# Changes to a minibinder against a hydrogenase maturation protease

Target, hydrogenase maturation protease from Candidatus Kryptonia: MKGNREKNFLIVGVGNVFRGDDAVGILIARFLKRCFKENVKIIGVETSFDELIQFFGDYDLIIFIDAIKSGEKPGKIYRLKFGVDKIPAQLEFFSTHSVGLIEYIEIAKALGKLPKELIIYGIVGKDFDVGSSISSEVRVSCKEIIREILSEIGA

Starting minibinder: DSEFDDFFDEDDEDDEEEWDKLFDQLEYFLKKRAKNSDDDDEFDDDIWKSEEPLIKKIMKLFKKIAKKR

Predicted structure:
């Protein structure tokens, strides 16, 4: 066997760039797109995953980055390994339409299309108003998540 | 919790100020690109040249932070 198989990585920034802290996942993804070259696919998703779900299984690792609503302190970071960590029910992940991020992942699981490993970075947002900038607490969390992803994927 | 602020020694204040300055610029450029959906999937030389110095400064900051462990 040649043993030269490269791992396939997908990074998905989720959210709405026009709604304050809800832009954070997409902003992080777009920055990372400038950092990596070849074996890392990076996309932003603002509407739905319908066309992507069937391809989730093609990846060794998928990382989702999403702002969440919670009663917790703004800027708090959740790093959740799907299928390993229990996802607290009170966390409100991406939900710009009728189907949320966790529901998409459960659909992919039901279709047998999960990647080998799936990680969700959730960042507790503070301000989701139209036209608002990223809050200072979430901005700090951006730095930490970028650092972790660069380390995890091998930058 | 994740609030073990033991990582924030005196050198971290310089990194935080630099990150704040760079992030303001990053947020502006990245949101500006969101209005041009055709550029999200492909490298655009004109947009890249306007963003390249900023991205390099941010990467330098992250390399500095990584050396601190």
């Amino acid at each position: 066997m040649k043993g030269n198989r490269e791992k396939n990585f997908l990074i998905v920034g989720v959210g709405n760039v026009f709604r304050g802290d809800d832009a954070v996942g997409i902003l992080i993804a777009r920055f990372l797109k400038r950092c990596f070259k070849e074996n890392v696919k990076i996309i932003g998703v603002e509407t739905s995953f319908d066309e992507l779900i069937q391809f989730f299984g093609d990846y060794d690792l998928i990382i989702f980055i999403d702002a969440i609503k919670s009663g917790e302190k703004p800027g708090k970071i959740y790093r959740l390994k799907f299928g390993v960590d229990k996802i607290p029910a009170q966390l409100e992940f991406f939900s710009t339409h009728s189907v949320g991020l966790i529901e998409y992942i459960e659909i992919a699981k039901a279709l047998g299309k999960l990647p080998k490993e799936l990680i969700i970075y959730g960042i507790v947002g503070k301000d989701f108003d139209v036209g608002s900038s990223i809050s200072s607490e979430v901005r700090v969390s951006c730095k930490e998540i970028i650092r972790e992803i660069l380390s995890e994927i091998g930058a | 919790d994740s609030e073990f602020d033991d990582f924030f020694d005196e050198d971290d204040e310089d990194d935080e100020e630099e990150w704040d300055k760079l992030f303001d610029q990053l947020e502006y450029f990245l949101k500006k690109r969101a209005k041009n959906s055709d550029d999200d999937d492909e490298f655009d030389d004109d947009i890249w040249k306007s963003e390249e110095p900023l991205i390099k400064k941010i990467m330098k900051l992250f390399k500095k932070i990584a050396k601190k462990r």

All structures and effects on binding reported here were computed, and none was measured experimentally.

## 1. R33Q

The predicted effect of R33Q was positive, and this variant became the incumbent. Both side chains, on the binder's first helix, only grazed target Arg30, so the gain may reflect removal of a positive charge beside another. Binder Leu26 and Glu27 also gained packing against target Leu27, while binder Phe62 lost contact with target Phe31.

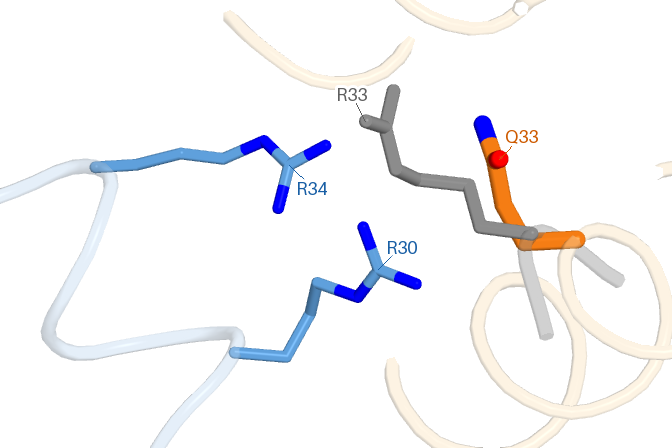
R33Q near target Arg30 and Arg34, with the old side chain in gray, the new one in orange and target residues in blue. Each close-up shows one of several predicted models, with close polar atoms joined by dashes; only those that persist from model to model count as bonds in the text.

## 2. K31H + E51I + I58F + K64R

K31H + E51I + I58F + K64R was predicted to bind better and replaced the incumbent. Binder Lys31 had hydrogen-bonded to the backbone of target Ser132, whereas histidine bonded to that of Val17. On the second helix, Phe58 met target Phe31 as isoleucine had, Ile51 gave up a marginal contact with target Arg34, and position 64 still had no lasting partner. Binder Trp19 traded its contacts with target Arg139 and Cys142 for Phe31 and Ile146. No single change could be credited.

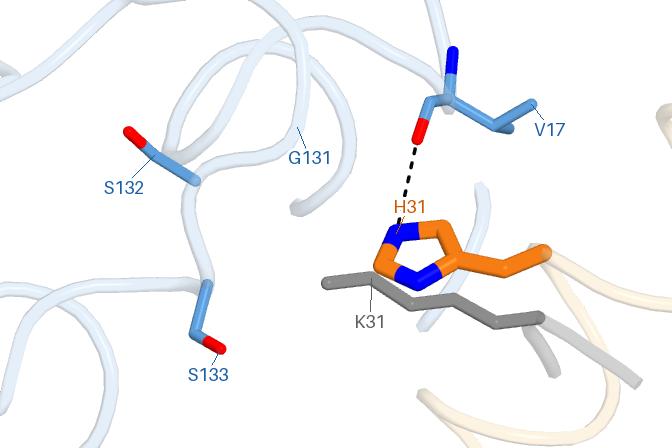
K31H with target Val17, Gly131, Ser132 and Ser133.

## 3. D20S

D20S was predicted to be tolerated but brought no clear gain, so it was not retained. Binder Asp20, on the first helix, had formed a salt bridge and a backbone hydrogen bond with target Arg139. Serine still hydrogen-bonded to that arginine, which apparently sufficed in this background.

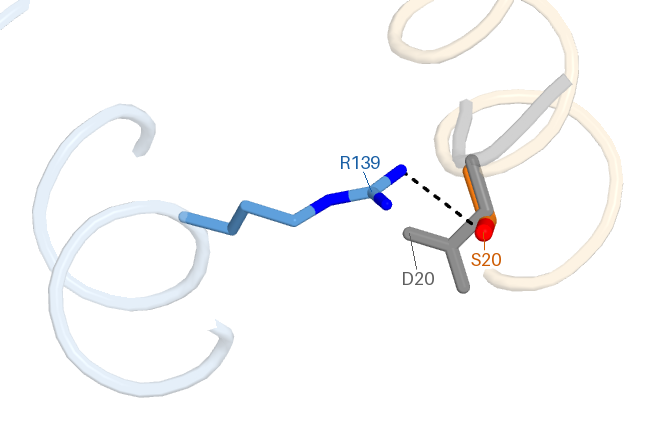
D20S with target Arg139.

## 4. F8K + L30H + D41N + D45Y

F8K + L30H + D41N + D45Y was predicted to be severely damaging and was discarded. No reliable binding mode emerged. In the incumbent, binder Phe8 lay against target Lys143 and binder Leu30 against target Ile26, Leu27 and Arg30; neither aspartate had a persistent contact. A lysine beside a lysine, or a polar ring on a largely hydrophobic patch, could each have contributed.

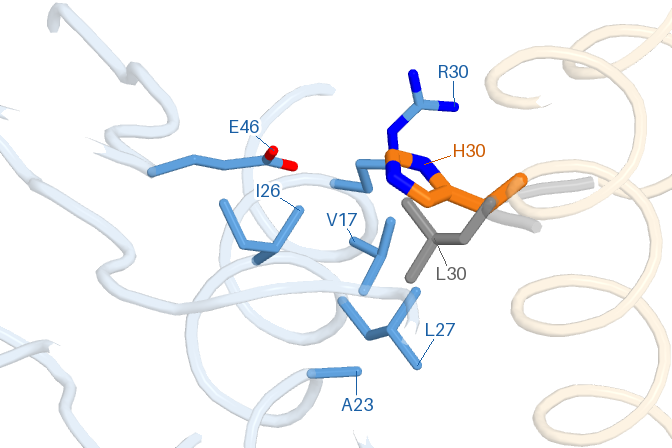
L30H with target Val17, Ala23, Ile26, Leu27, Arg30 and Glu46.

## 5. F8M

Predicted affinity was much lower with F8M, and the incumbent stood. Phe8, in the binder's N-terminal loop, had rested on target Lys143, but methionine found no stable partner. New packing between binder Phe62 and target Arg147 did not compensate. A flat aromatic ring probably suited the lysine better than a flexible chain did.

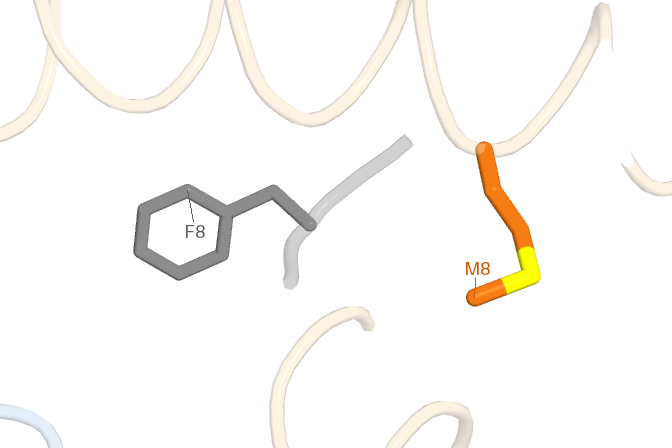
F8M, with the old binder superimposed on the new pose and no target residue near enough to draw.

## 6. R69K

R69K left predicted affinity essentially unchanged and was not adopted. The binder's C-terminal arginine had no steady contact, and lysine merely brushed target Arg147, consistent with a peripheral position that kept its charge.

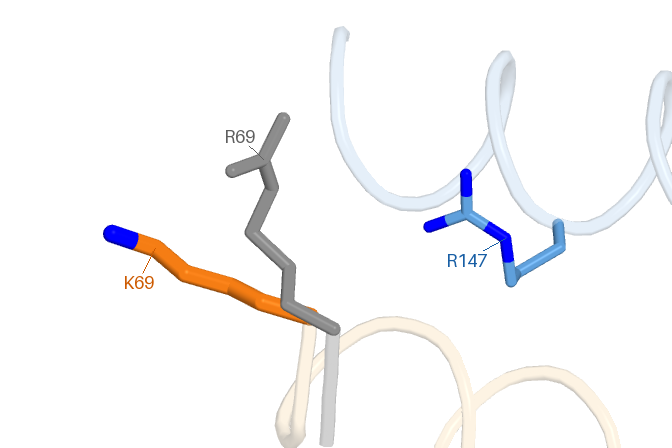
R69K with target Arg147.

## 7. F23Y + L30A + D38S + F58H

F23Y + L30A + D38S + F58H was predicted to destabilize the complex greatly and was rejected. The binder could not be placed with confidence. Its Phe23 had packed against target Leu27, Ile134, Arg139 and Cys142, its Leu30 against Ile26, Leu27 and Arg30, and its Phe58 against Phe31; binder Asp38 had no regular partner. Added polarity or lost bulk at these hydrophobic contacts was a plausible cause, although the changes were not separated.

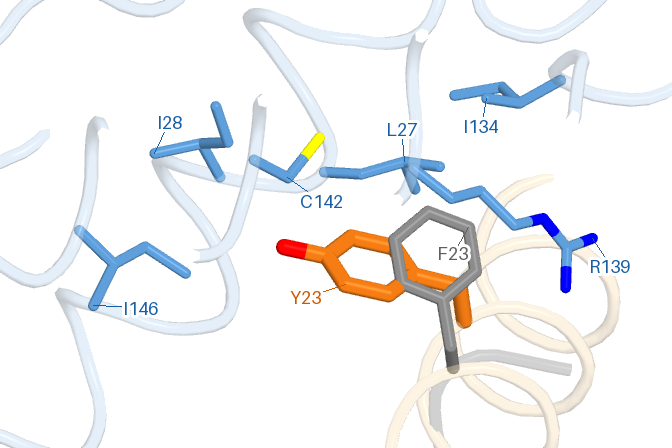
F23Y with target Leu27, Ile28, Ile134, Arg139, Cys142 and Ile146.

## 8. W19H

W19H had a strongly negative predicted effect and was dropped. Trp19, on the binder's first helix, had spanned target Phe31, Lys143 and Ile146, and with histidine no dependable pose remained. The smaller, more polar ring presumably could not cover this largely nonpolar surface.

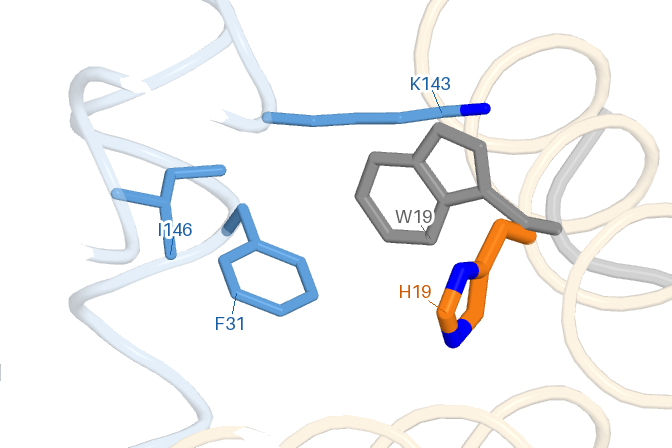
W19H with target Phe31, Lys143 and Ile146.

## 9. E27D + F58L

E27D + F58L was predicted to bind far worse, leaving the incumbent in place. The modelled arrangement was too uncertain to interpret. Binder Glu27 had lain along target Ser133 and Ile134, hydrogen-bonding to the latter's backbone, which the shorter aspartate may not have reached. Leucine also removed the binder's aromatic contact with target Phe31 at position 58, so either change could have mattered.

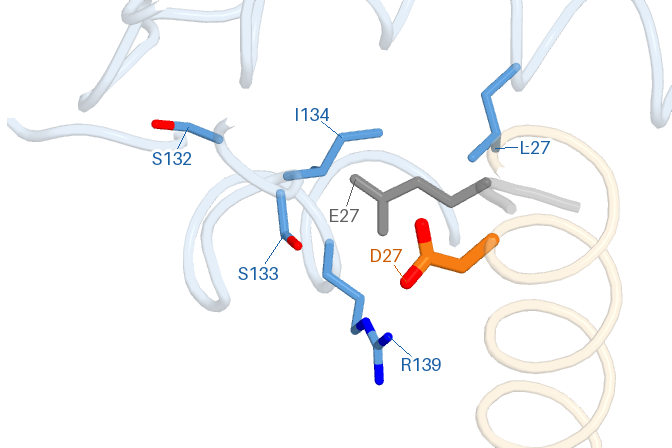
E27D with target Leu27, Ser132, Ser133, Ile134 and Arg139.

## 10. S37E + I55V

S37E + I55V was predicted to be advantageous and became the incumbent. Binder Val55 packed on target Phe31 as isoleucine had, and loop position 37 made no lasting contact before or after. The new contacts arose further along that loop: binder Glu42 lay against target Lys33 and formed a salt bridge with Arg34, while the backbone of binder Phe43 hydrogen-bonded to Arg34. Binder Ala66 lost contact with target Arg147. The benefit may have been indirect, with the acidic loop settling against basic target residues.

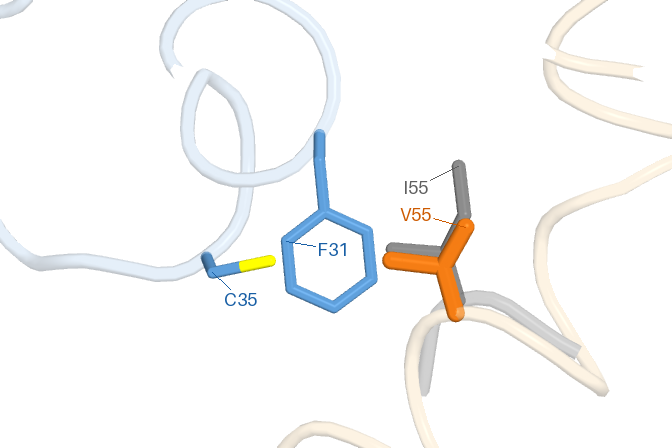
I55V with target Phe31 and Cys35.

## 11. E27L

With E27L, predicted affinity was far lower, and the change was not kept. Leucine could not reproduce the hydrogen bond from binder Glu27 to the backbone of target Ile134, and packed instead on target Leu27 and Arg139. The binder shifted, and its Phe7 left target Lys143, Glu144 and Arg147. Despite a new salt bridge from binder Glu16 to target Arg147, the result suggested that the glutamate helped to hold the pose.

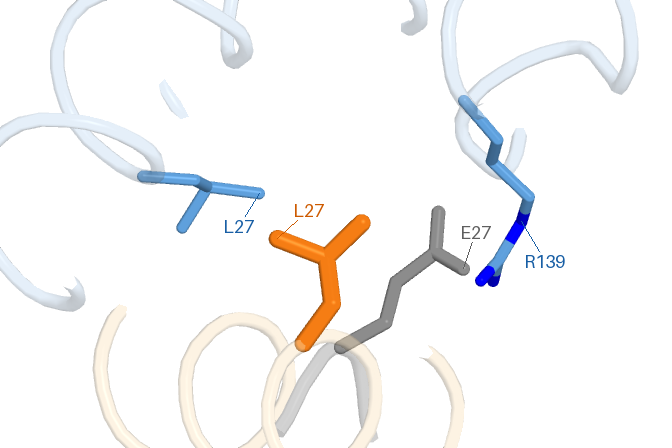
E27L with target Leu27 and Arg139, the old binder superimposed on the new pose.

## 12. W19L + E27L

W19L + E27L was predicted to be highly damaging and was set aside. Binder Leu19 touched target Arg147 in place of the tryptophan's partners Phe31, Lys143 and Ile146. Binder Leu27 again met target Leu27 and Arg139, the pose moved, and binder Phe7 lost its contacts. Because E27L alone had already incurred a large penalty, the cost of W19L could not be judged.

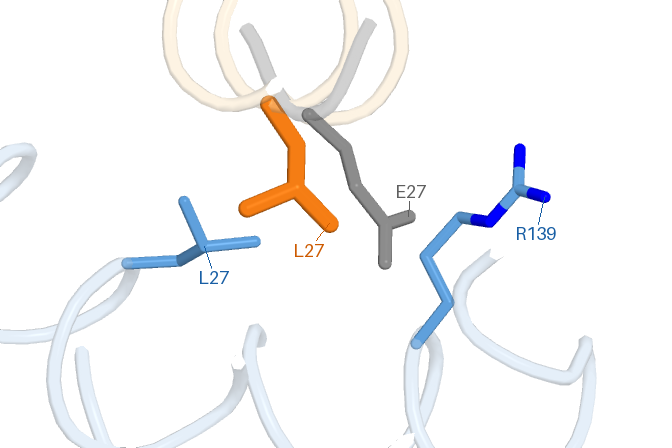
E27L in the double variant, with target Leu27 and Arg139 and the old binder overlaid on the new pose.

## 13. W48E

W48E was predicted to bind worse and was not carried forward. Trp48, on the binder's second helix, had packed against target Arg34, while glutamate formed salt bridges with both Arg30 and Arg34. However, target Arg30 lost its packing with binder Leu30 and its hydrogen bonds to the backbone of binder Asp40 and Asp41. The new charge may have drawn that arginine away from more useful partners.

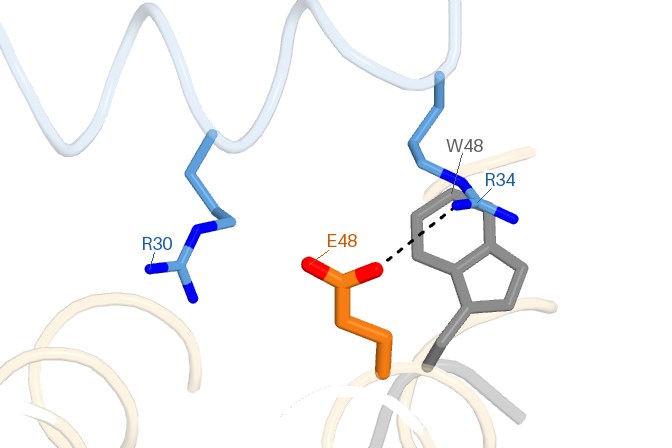
W48E with target Arg30 and Arg34.

## 14. E52M + I65L

The predicted effect of E52M + I65L was negative, and the incumbent remained. On the binder's second helix, Met52 reached target Arg34 where glutamate had no steady contact, and Leu65 packed on target Arg147 as isoleucine had. Meanwhile, binder Asp40 and Asp41 lost their backbone hydrogen bonds to target Arg30, and binder Glu42 left target Lys33. Loosening of this loop may have outweighed the added packing.

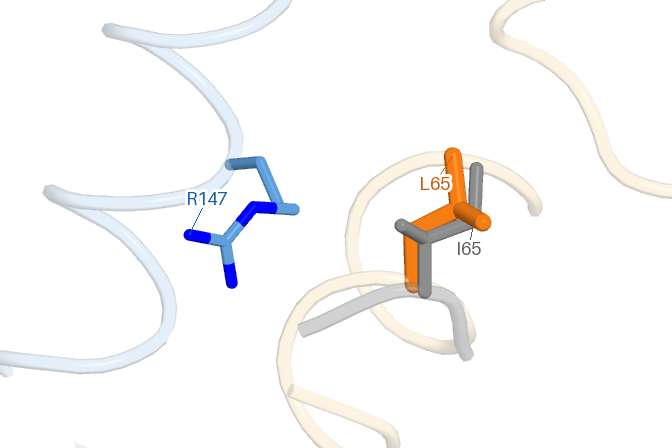
I65L with target Arg147.

## 15. E16A + D24W + L26Y + W48Y

E16A + D24W + L26Y + W48Y was predicted to destabilize the complex severely and was discarded. It yielded no credible pose. The changes removed the salt bridges from binder Glu16 to target Lys143 and from binder Asp24 to target Arg139. They also put a larger ring where binder Leu26 had met target Leu27 and Phe31, and a smaller one against target Arg34. Lost charge pairing and crowding were both possible causes.

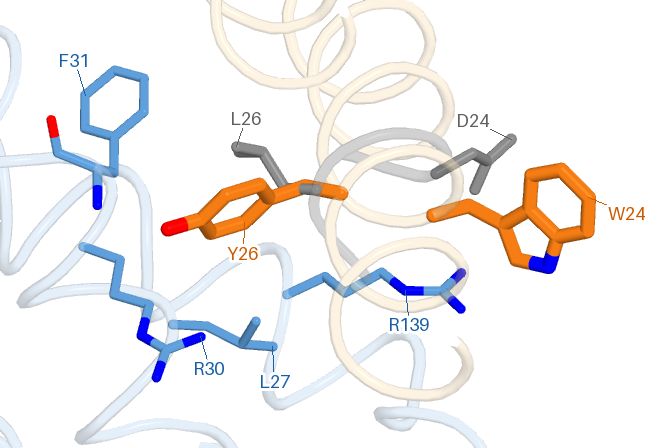
L26Y and D24W with target Leu27, Arg30, Phe31 and Arg139.

## 16. D20S

D20S, applied to the newer incumbent, was predicted to bind much worse and was rejected. As in variant 3, serine kept a hydrogen bond to target Arg139 without the salt bridge. This time binder Phe7 lost target Lys143, Glu144 and Arg147, although binder Trp19 and Asp41 gained contacts. The local chemistry did not explain the differing outcomes, so tolerance apparently depended on the rest of the binder.

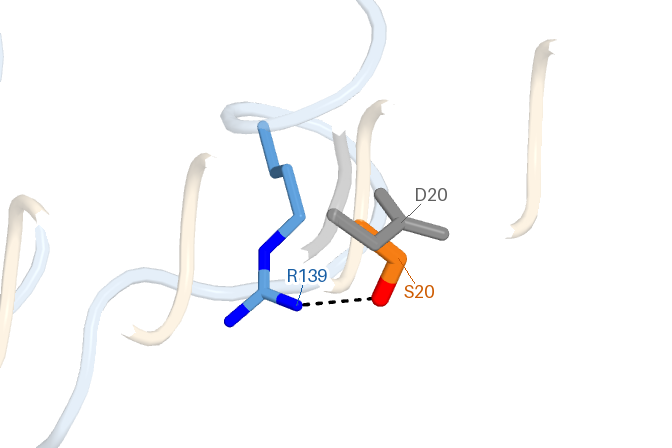
D20S in the newer background, with target Arg139.

## 17. I65F

Predicted affinity was lower with I65F, which was not retained. Phenylalanine packed on target Arg147 as isoleucine had, and binder Lys63 gained contact with target Leu150. However, binder Phe7 lost target Lys143 and Glu144, and binder Trp19 lost target Ile146. The bulkier ring may have disturbed neighboring packing.

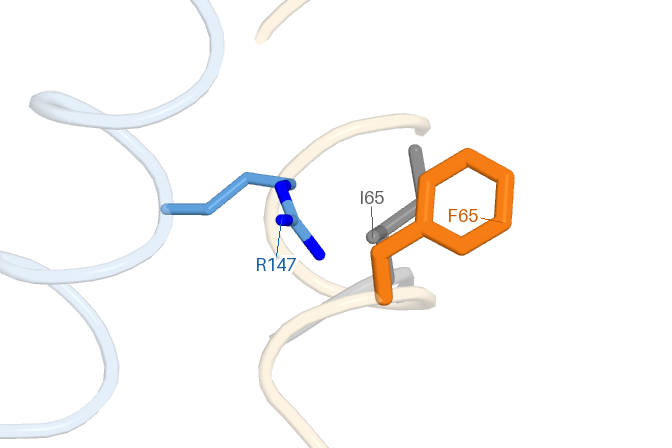
I65F with target Arg147.

## Final design

The best design was variant 10, carrying K31H + R33Q + S37E + E51I + I55V + I58F + K64R. It was predicted to bind far better than the starting minibinder, with a confidently modelled interface.

Final sequence: DSEFDDFFDEDDEDDEEEWDKLFDQLEYFLHKQAKNEDDDDEFDDDIWKSIEPLVKKFMKLFKRIAKKR

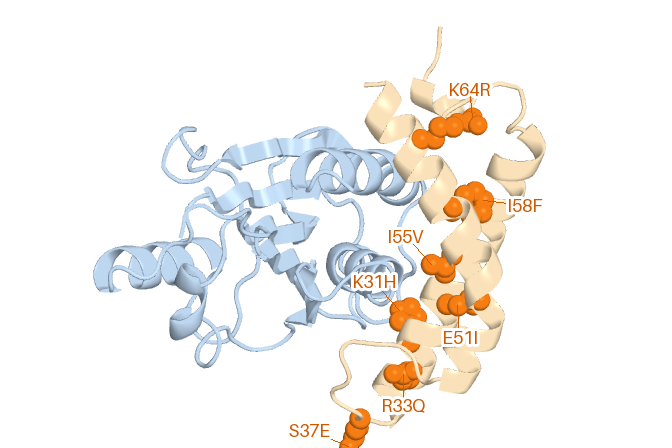
The final complex, with the target in pale blue, the binder in pale orange and side chains differing from the start as orange spheres.

## What the predictions favored

The predictions favored hydrophobic coverage of target Leu27, Phe31, Ile134 and Ile146, supplied by binder Trp19, Phe23, Leu26, Leu30 and Phe62. Single changes supported a large aromatic side chain at binder position 19, phenylalanine at 8, tryptophan over glutamate at 48, and isoleucine over phenylalanine at 65. Support for positions 23, 26 and 30 came only from contacts and combined changes.

Around this core, the favored design placed acidic binder residues against basic target residues: Glu16 at Lys143, Asp20 and Asp24 at Arg139, and Glu42 and Asp45 at Arg34. Glutamate was preferred at binder position 27, where it bonded to the backbone of target Ile134, and neutral glutamine over arginine at 33, near target Arg30.

The predictions argued against shrinking the core side chains or making them polar. They also disfavored adding contacts at the expense of the binder loop on target Arg30, or of binder Phe7 on the target helix bearing Lys143 and Arg147.